# Fitting a nanobody to a Clostridium nitroreductase

The starting design is a nanobody modelled against the helical face of a Clostridium nitroreductase, possibly just one domain of it. All structures here are computed, and every change in binding reflects a model's rating of the interface rather than a measurement.

Target sequence: MAKEEYKRMKDKVEVVLKNYPYYLIALENPEKIEDDYKRIVNAINYVYERLDTTSKRIVDMLYYRDDWEARDIQKELMIDKNKFYDKKKKALDKFIIVLDNIC

Starting nanobody: QVQLVETGGGLVQAGGSLRLSCATSGFTLSNTLGGWYRQAPGKERELVASIFYNKGINYADSVKGRFTISRDNAKNTISLEMNSLKPDDTAVYYCNILRLFSGGERNWGQGTQVTVSS

The two are predicted to dock like this:
């Protein structure tokens, strides 16, 4: 994948991850159910379930908890910068793979 | 085992207030999407308000400015404060809790009846 296309897909996937709770809410409203929302939710759940514990905590803190900056996450989890960004990239790459065919 | 108990419903005159409470057991609320839903006779169940973790709050347009959702993670409760009630708010109110990344299984309680008379 070209560097520019990778960045575009990564940015798109991060938006999708941030919207995940809203997709769950939308699936509760039969007037606004879209087939893609079920597929997106299932794909996200599939990847997340298979992440290690540290990677799950990174994803939680980045996308689903307020007021966490990368440096604060590193301190809380007691991991250095290299380990943090390595685990973040590996997790995002897995989300990109499963979401590429949906988004 | 997860259990949900709704309380606080009742009969109230238009313009009145009620506070609904949802007690949960069997898991912690810290990583969940909580919501209040309602179903009037002959209608589909609809989302009224949702709260994600601490600050991700959404309201249906019909209740915005009148209802307030909140959660107390220490008490494992989700509350709905309903002010300026209208007859159209009459419904059975249900709370629901969804753990993120769990495959979408829902745990519905029995609900609590709210009746608003004119």

Residues are numbered sequentially along each chain, without an antibody numbering scheme. The binder's CDR3 loop sets Leu100 and Phe101 against the target's Tyr20 and Tyr64, while its Arg106 forms a salt bridge with the target's Glu28. CDR1 and the framework cover target Leu24, Ile25 and Glu28, and CDR2 reaches from Pro21 to the target loop bearing Arg65 and Asp66.

Each candidate adds substitutions to the incumbent, the best design so far.

## 1. Y53S + F101Y + G104L

The binder's Tyr53 rests on target Arg65, and Gly104 has no steady partner. Binder Phe101 packs against target Tyr20, Ile44, Tyr48 and Tyr64, its backbone hydrogen-bonding to Tyr20. Do these substitutions raise, lower or preserve binding?

They lower predicted binding sharply, leaving no reliable pose. An added hydroxyl may disturb the aromatic pocket around position 101, but any of the three changes could be responsible.

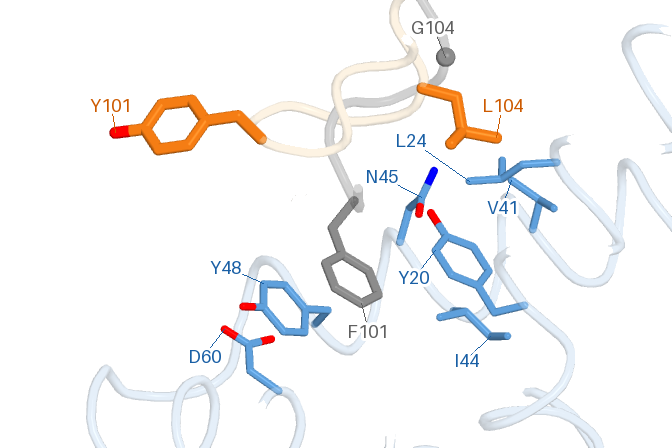
F101Y and G104L on the earlier pose near target Tyr20, Leu24 and Tyr48, with old side chains gray, new ones orange and target residues blue. In every panel, a dashed line is a polar contact in that particular model; the text goes by what most predictions agree on, which may be fewer bonds.

## 2. Y53N + F101N

Asparagine replaces the same two binder rings, one on target Arg65 and the other in the Tyr20 pocket. What happens to binding?

It probably deteriorates a great deal, and the model finds no convincing placement. A small amide likely cannot replace a ring's broad packing surface.

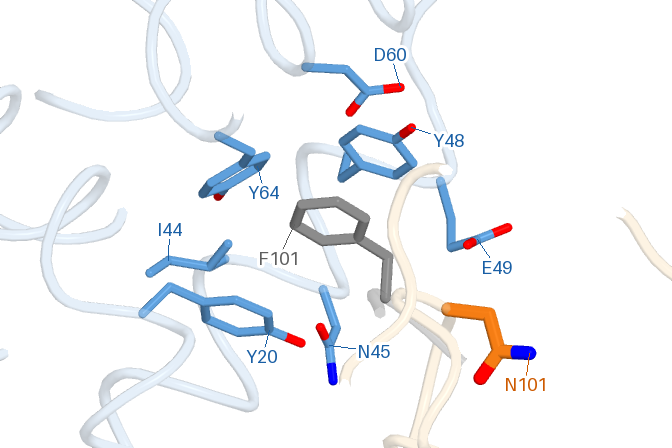
F101N near target Tyr20, Tyr48 and Tyr64.

## 3. F52Y + F101G

The binder's Phe52 lies against target Pro21 and Tyr64, while Phe101 occupies the pocket. Would this pair compromise the binder's hold?

Yes, likely severely. No dependable pose emerges. Glycine would leave the pocket empty, a plausible cause, though the effect of Tyr52 cannot be separated out.

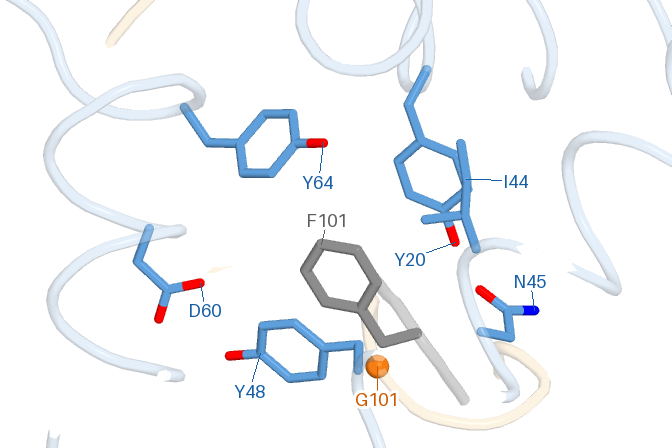
F101G on the earlier pose, among target Tyr20, Ile44, Tyr48 and Tyr64.

## 4. L33F + F52S

In CDR1, Leu33 contacts the target's Leu24 and Ile25; in CDR2, Phe52 covers its Pro21 and Tyr64. Is the candidate better, worse or tied?

Worse, by prediction, with an uncertain pose. Serine may give up useful nonpolar cover, or Phe33 may crowd its neighbours.

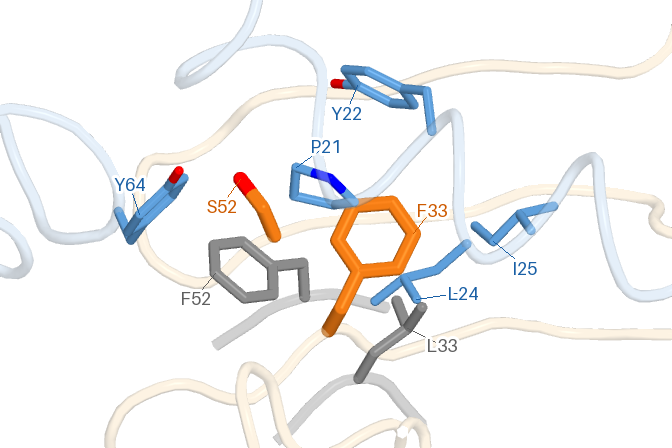
L33F and F52S near target Pro21, Leu24, Ile25 and Tyr64.

## 5. Y53S + I57L + L98R

Binder Tyr53 leans on target Arg65, Ile57 has no steady contact, and Leu98 packs against target Leu24. Is this candidate worth pursuing?

Yes, it is predicted to bind better and becomes the incumbent. Binder Ser53 hydrogen-bonds to target Asp66, and Leu57 grazes target Tyr22. The target's Glu28 gains a salt bridge from Arg98 and a hydrogen bond from framework Tyr37. Matching these acidic groups plausibly helps, though no single substitution can claim the gain.

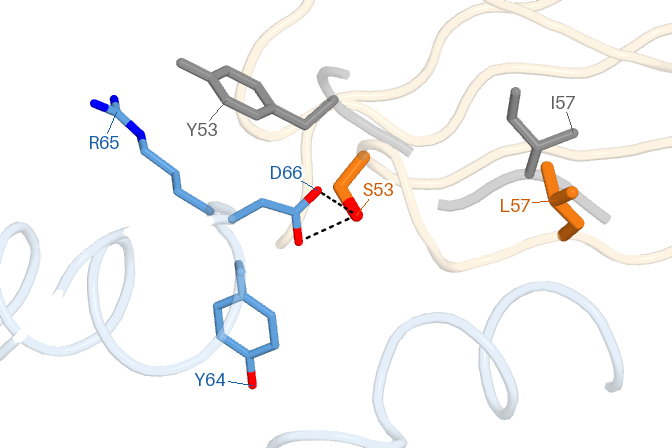
Y53S and I57L near target Tyr64, Arg65 and Asp66.

## 6. F52E

Here only the binder's Phe52 changes, giving up the ring that meets target Pro21 and Tyr64. Is binding increased, decreased or unchanged?

Decreased, the model predicts. Glu52 still touches Pro21 but loses Tyr64. A carboxylate is costly to strip of water and probably suits this nonpolar patch poorly.

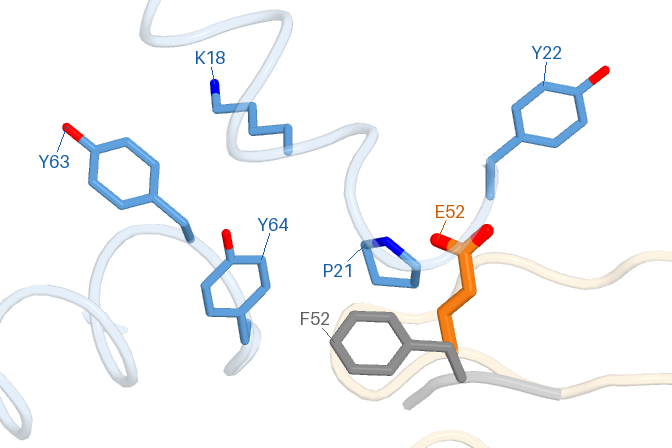
F52E near target Pro21, Tyr22 and Tyr64.

## 7. N31K + F101H

In the incumbent, Asn31 of CDR1 hydrogen-bonds to target Asp60, and Phe101 sits in the pocket. Does this pair raise, lower or preserve binding?

It lowers predicted binding. Binder His101 loses target Ile44 but stays against the tyrosines, adding hydrogen bonds to Tyr20, Asn45 and Tyr64. Binder Lys31 lands near the target's positive Arg65, so repulsion may contribute, although neither change is tested alone.

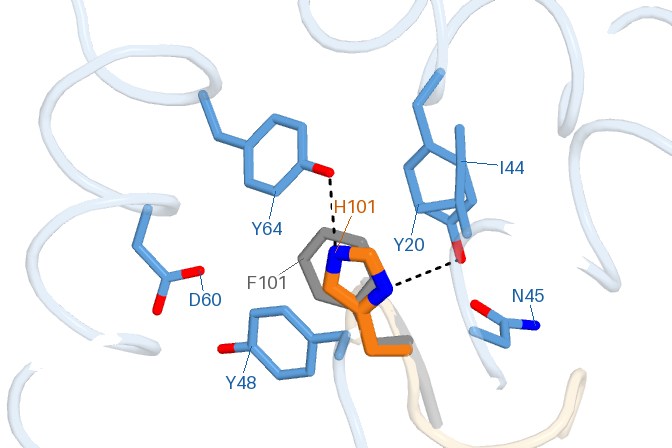
F101H among target Tyr20, Asn45, Tyr48 and Tyr64.

## 8. N54R + G104F

The binder's Asn54 bonds through its backbone to target Asp66, while Gly104 makes no lasting contact. What happens to binding with larger residues at both?

It probably improves, and this candidate takes over as incumbent. Binder Arg54 keeps the backbone bond and adds a salt bridge to target Asp67, while Phe104 meets target Leu27. Binder Lys55 gains a backbone bond to Asp66, though Arg106 loses its bridge to Glu28. A closer grip on the acidic loop, extra packing or both could explain the gain.

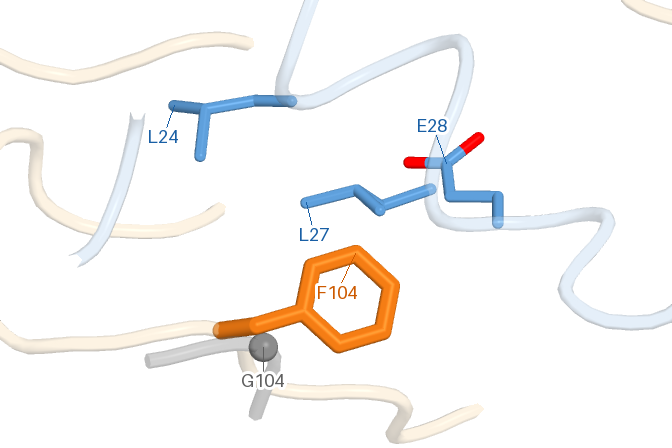
G104F near target Leu24, Leu27 and Glu28, with the old binder laid onto the new pose.

## 9. N96T + S102R + F104M

Binder Asn96 and Ser102 only brush target Glu28 and Asn45, respectively, and Phe104 rests on target Leu27. Would these substitutions compromise the hold?

Unlikely; it probably stays about the same, so the incumbent remains. Thr96 and Arg102 find no steady partners, while Met104 touches target Leu27 and Val41. The binder's Arg106 regains its salt bridge, but some packing on target Pro21, Ile25 and Tyr64 disappears. Gains and losses may cancel.

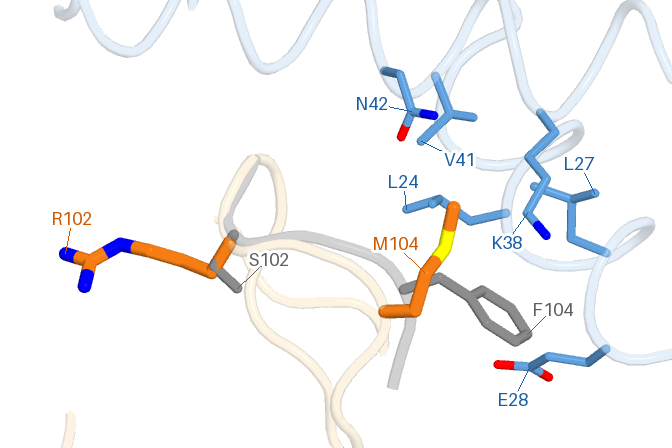
F104M and S102R near target Leu27, Lys38 and Val41.

## 10. F101Y

The binder's Phe101, enclosed by target Tyr20, Ile44, Tyr48 and Tyr64, gains a hydroxyl with no accompanying change. Better, worse or a tie?

Worse, in the model. Tyr101 keeps those contacts and hydrogen-bonds to target Asp60, but binder Asn31 loses a bond to Arg65 and Phe52 comes off Tyr64. The longer side chain may displace its neighbours at a cost the new bond does not repay.

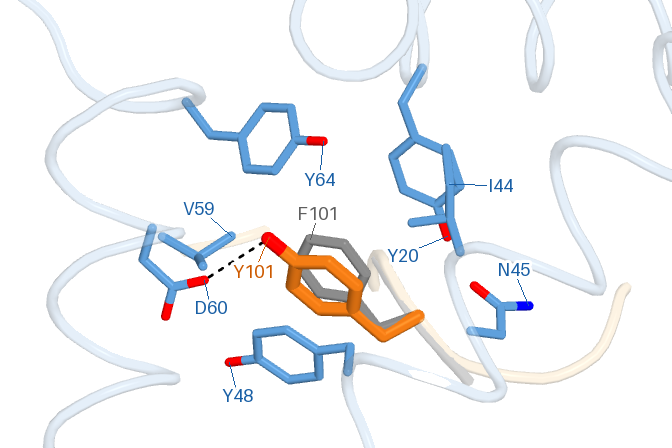
F101Y among target Tyr20, Tyr48, Asp60 and Tyr64.

## 11. R98E

The binder's Arg98 forms a salt bridge with target Glu28, and this substitution reverses its charge. Is it worth pursuing?

No, it is predicted to bind far worse, with no credible pose. Glu98 likely repels Glu28. Since the starting design docks with leucine here, the trouble is probably more than a missing salt bridge.

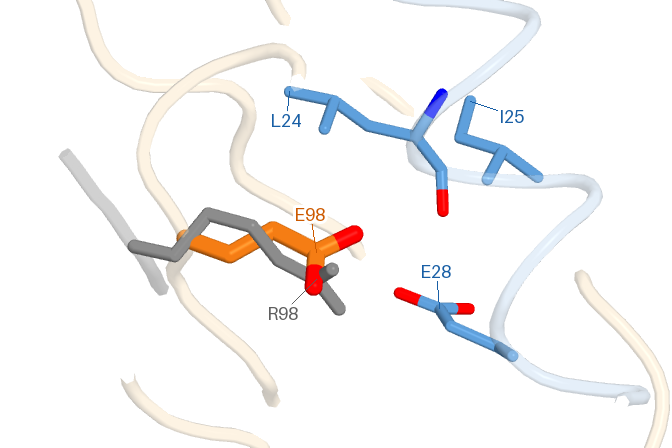
R98E on the earlier pose, near target Leu24, Ile25 and Glu28.

## 12. S53W + R54I + L100N

Binder Ser53 and Arg54 hold the target's Asp66 and Asp67, while Leu100 lies against its Tyr20 and Tyr64. Is binding increased, decreased or unchanged?

Greatly decreased, by prediction, and the pose becomes unreliable. Nonpolar groups replace the partners of acids while a polar group replaces a partner of rings, so either mismatch could be to blame.

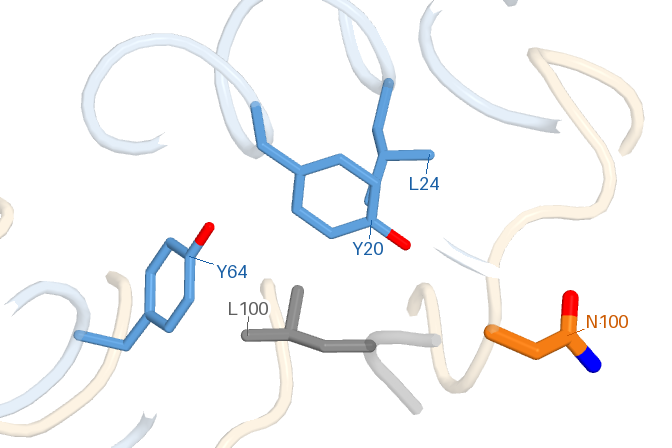
L100N on the earlier pose, near target Tyr20, Leu24 and Tyr64.

## 13. R98L + F101G

Binder Arg98, paired with target Glu28, reverts to leucine, and Phe101 loses the ring that sits in the Tyr20 pocket. Does this raise, lower or preserve binding?

It lowers predicted binding steeply, with no settled placement. Leucine is tolerated in the starting design, which makes the vacant pocket the likelier cause.

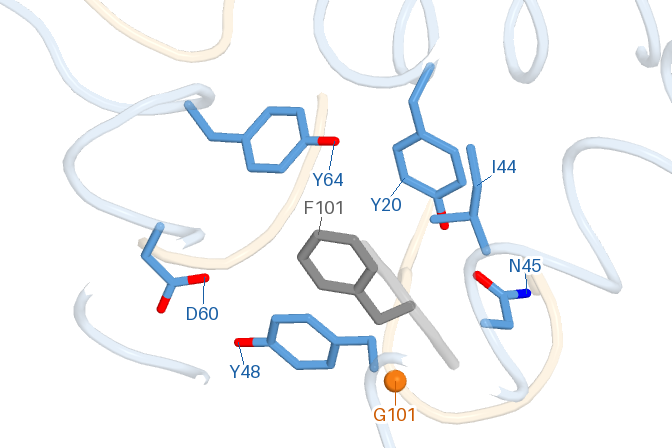
F101G on the earlier pose, beside target Tyr20, Tyr48 and Tyr64.

## 14. S50W + F101W

The binder's Ser50 just reaches target Ile25, and Phe101 packs among the target's tyrosines. What happens to binding when both become tryptophan?

It probably deteriorates. Trp50 covers target Tyr22 and Ile25, and Trp101 keeps the pocket contacts while reaching target Val59 and hydrogen-bonding to Asp60. Binder Phe104, however, leaves Leu27. Either bulky ring may strain the fit despite the added contact.

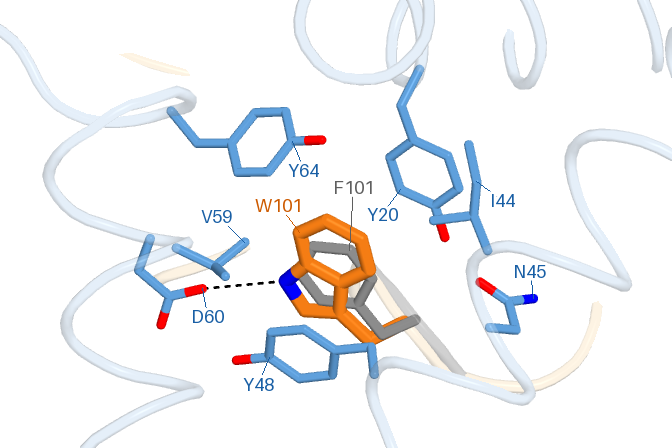
F101W among target Tyr20, Tyr48, Val59 and Asp60.

## 15. F104P

Binder Phe104 packs against target Leu27, and proline would shorten it and stiffen the backbone. Would that compromise the hold?

Unlikely; it probably stays much the same, and the incumbent stands. Pro104 has no steady contact, and binder Arg106 loses packing and a hydrogen bond at target Glu28. Packing on Leu27 therefore seems dispensable.

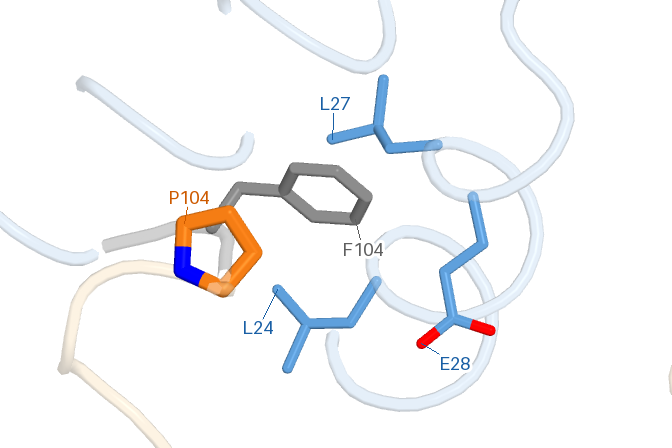
F104P near target Leu24, Leu27 and Glu28.

## 16. R98L + F101G + S102G

These changes remove binder Arg98 from target Glu28, Phe101 from the pocket and Ser102 from its light touch on target Asn45. Better, worse or a tie?

Far worse, the model predicts, and it cannot place the binder with confidence. Every candidate with Gly101 fares this way, pointing again to the empty pocket. Adjacent glycines may also loosen the loop.

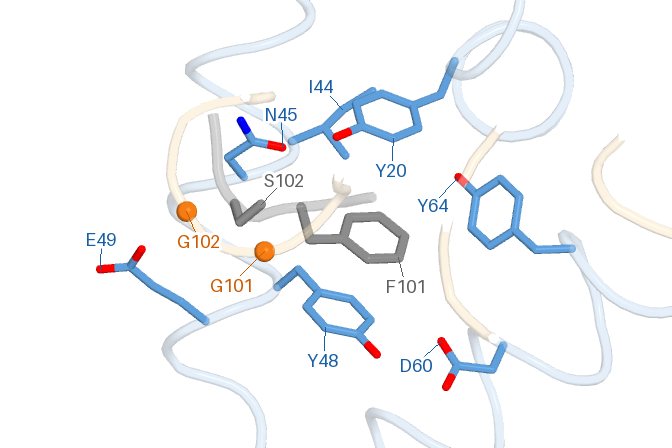
F101G and S102G on the earlier pose, near target Tyr20, Asn45 and Tyr48.

## 17. R54K + F101H

Binder Arg54 has a backbone bond to target Asp66 and a salt bridge to Asp67; Phe101 packs on target Tyr20, Ile44, Tyr48 and Tyr64. Is this pair worth pursuing?

Yes, it is expected to bind better and is the new incumbent. Lys54 keeps only the backbone bond. His101 leaves Ile44 but stays among the tyrosines and hydrogen-bonds to target Asn45 and Tyr64. Elsewhere, binder Arg106 bridges to Glu28 and Asn58 meets Ile25, while some other packing is lost.

A compact polar ring may suit this pocket. Histidine also appears in candidate 7, with different company, which casts suspicion on Lys31 there without isolating either substitution here.

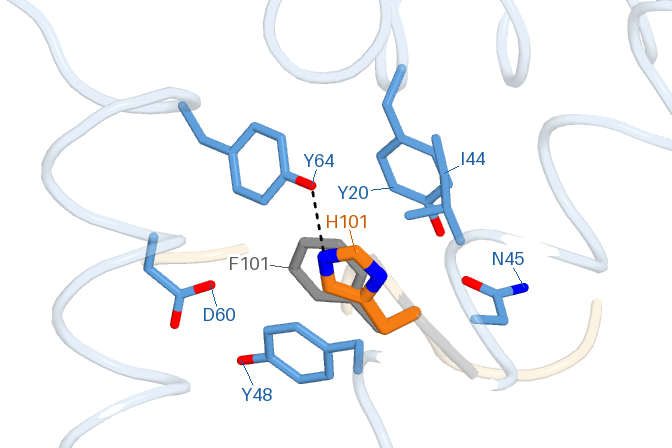
F101H beside target Tyr20, Asn45, Tyr48 and Tyr64.

## 18. N58W

The binder's Asn58, in CDR2, lies against target Ile25. Is binding increased, decreased or unchanged with tryptophan there?

Increased, according to the model, so Trp58 joins the incumbent. Its partner is still Ile25, but a broad indole ring probably covers that nonpolar side chain better than a small amide does.

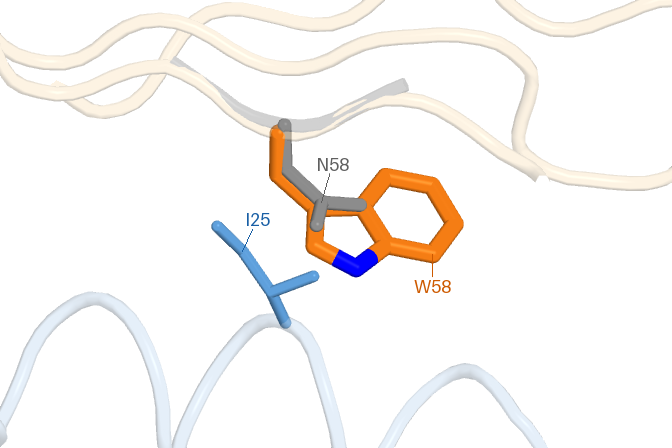
N58W beside target Ile25.

## 19. S30K + F52P + L100F

Binder Ser30 skims target Arg65, Phe52 now rests on target Pro21 and Tyr22, and Leu100 meets target Tyr20 and Tyr64. Does this trio raise, lower or preserve binding?

It lowers predicted binding markedly. Pro52 adds contact with target Ile25 and Phe100 with Pro21 and Leu24, but Lys30 approaches the like-charged Arg65, and binder His101 loses a hydrogen bond to Tyr20. Repulsion, a distorted CDR2 or crowding near the pocket could each contribute.

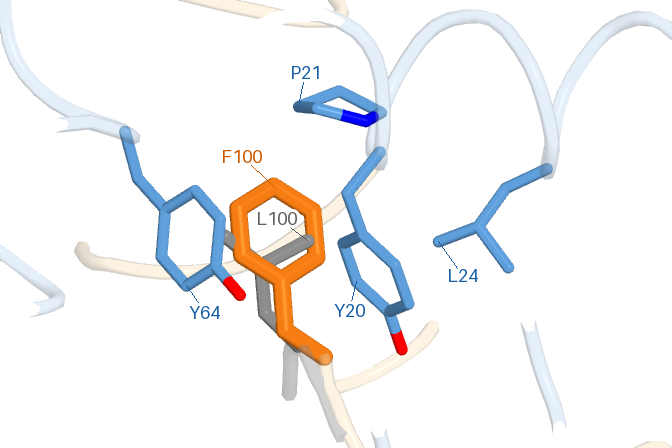
L100F near target Tyr20, Pro21, Leu24 and Tyr64.

## The resulting design and the target's preferences

Candidate 18 is the best overall, with a confidently modelled interface and predicted binding far better than the start. It carries Y53S + N54K + I57L + N58W + L98R + F101H + G104F.

Final nanobody: QVQLVETGGGLVQAGGSLRLSCATSGFTLSNTLGGWYRQAPGKERELVASIFSKKGLWYADSVKGRFTISRDNAKNTISLEMNSLKPDDTAVYYCNIRRLHSGFERNWGQGTQVTVSS

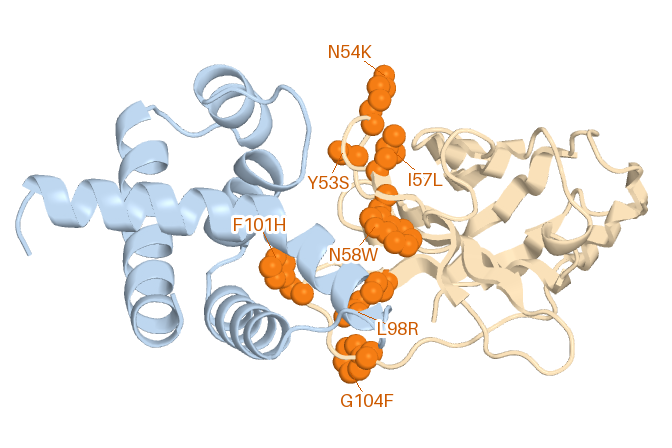
The whole final complex, with the target pale blue, the binder pale orange and side chains that differ from the start as orange spheres.

The predictions favor a compact ring at binder position 101, either phenylalanine or histidine, among the target's Tyr20, Tyr48 and Tyr64, with Leu100 alongside. They also favor nonpolar cover for target Pro21, Tyr22, Leu24 and Ile25, supplied by binder Leu33, Phe52 and Trp58.

The target's acids appear to want hydrogen-bond donors and positive charge. Binder residues 53 to 55 hold Asp66, Lys55 pairs with Asp67, and Tyr37 and Arg106 engage Glu28. Arg98 arrives with a predicted gain, though its salt bridge is not a steady feature of the final model. Position 104 seems permissive.

The clearest things to avoid, by prediction, are glutamate at binder position 52 or 98 and tyrosine at 101. Glycine, asparagine or tryptophan at 101, and lysine at 30 or 31 near the target's Arg65, are also suspect, although each is seen only alongside other substitutions.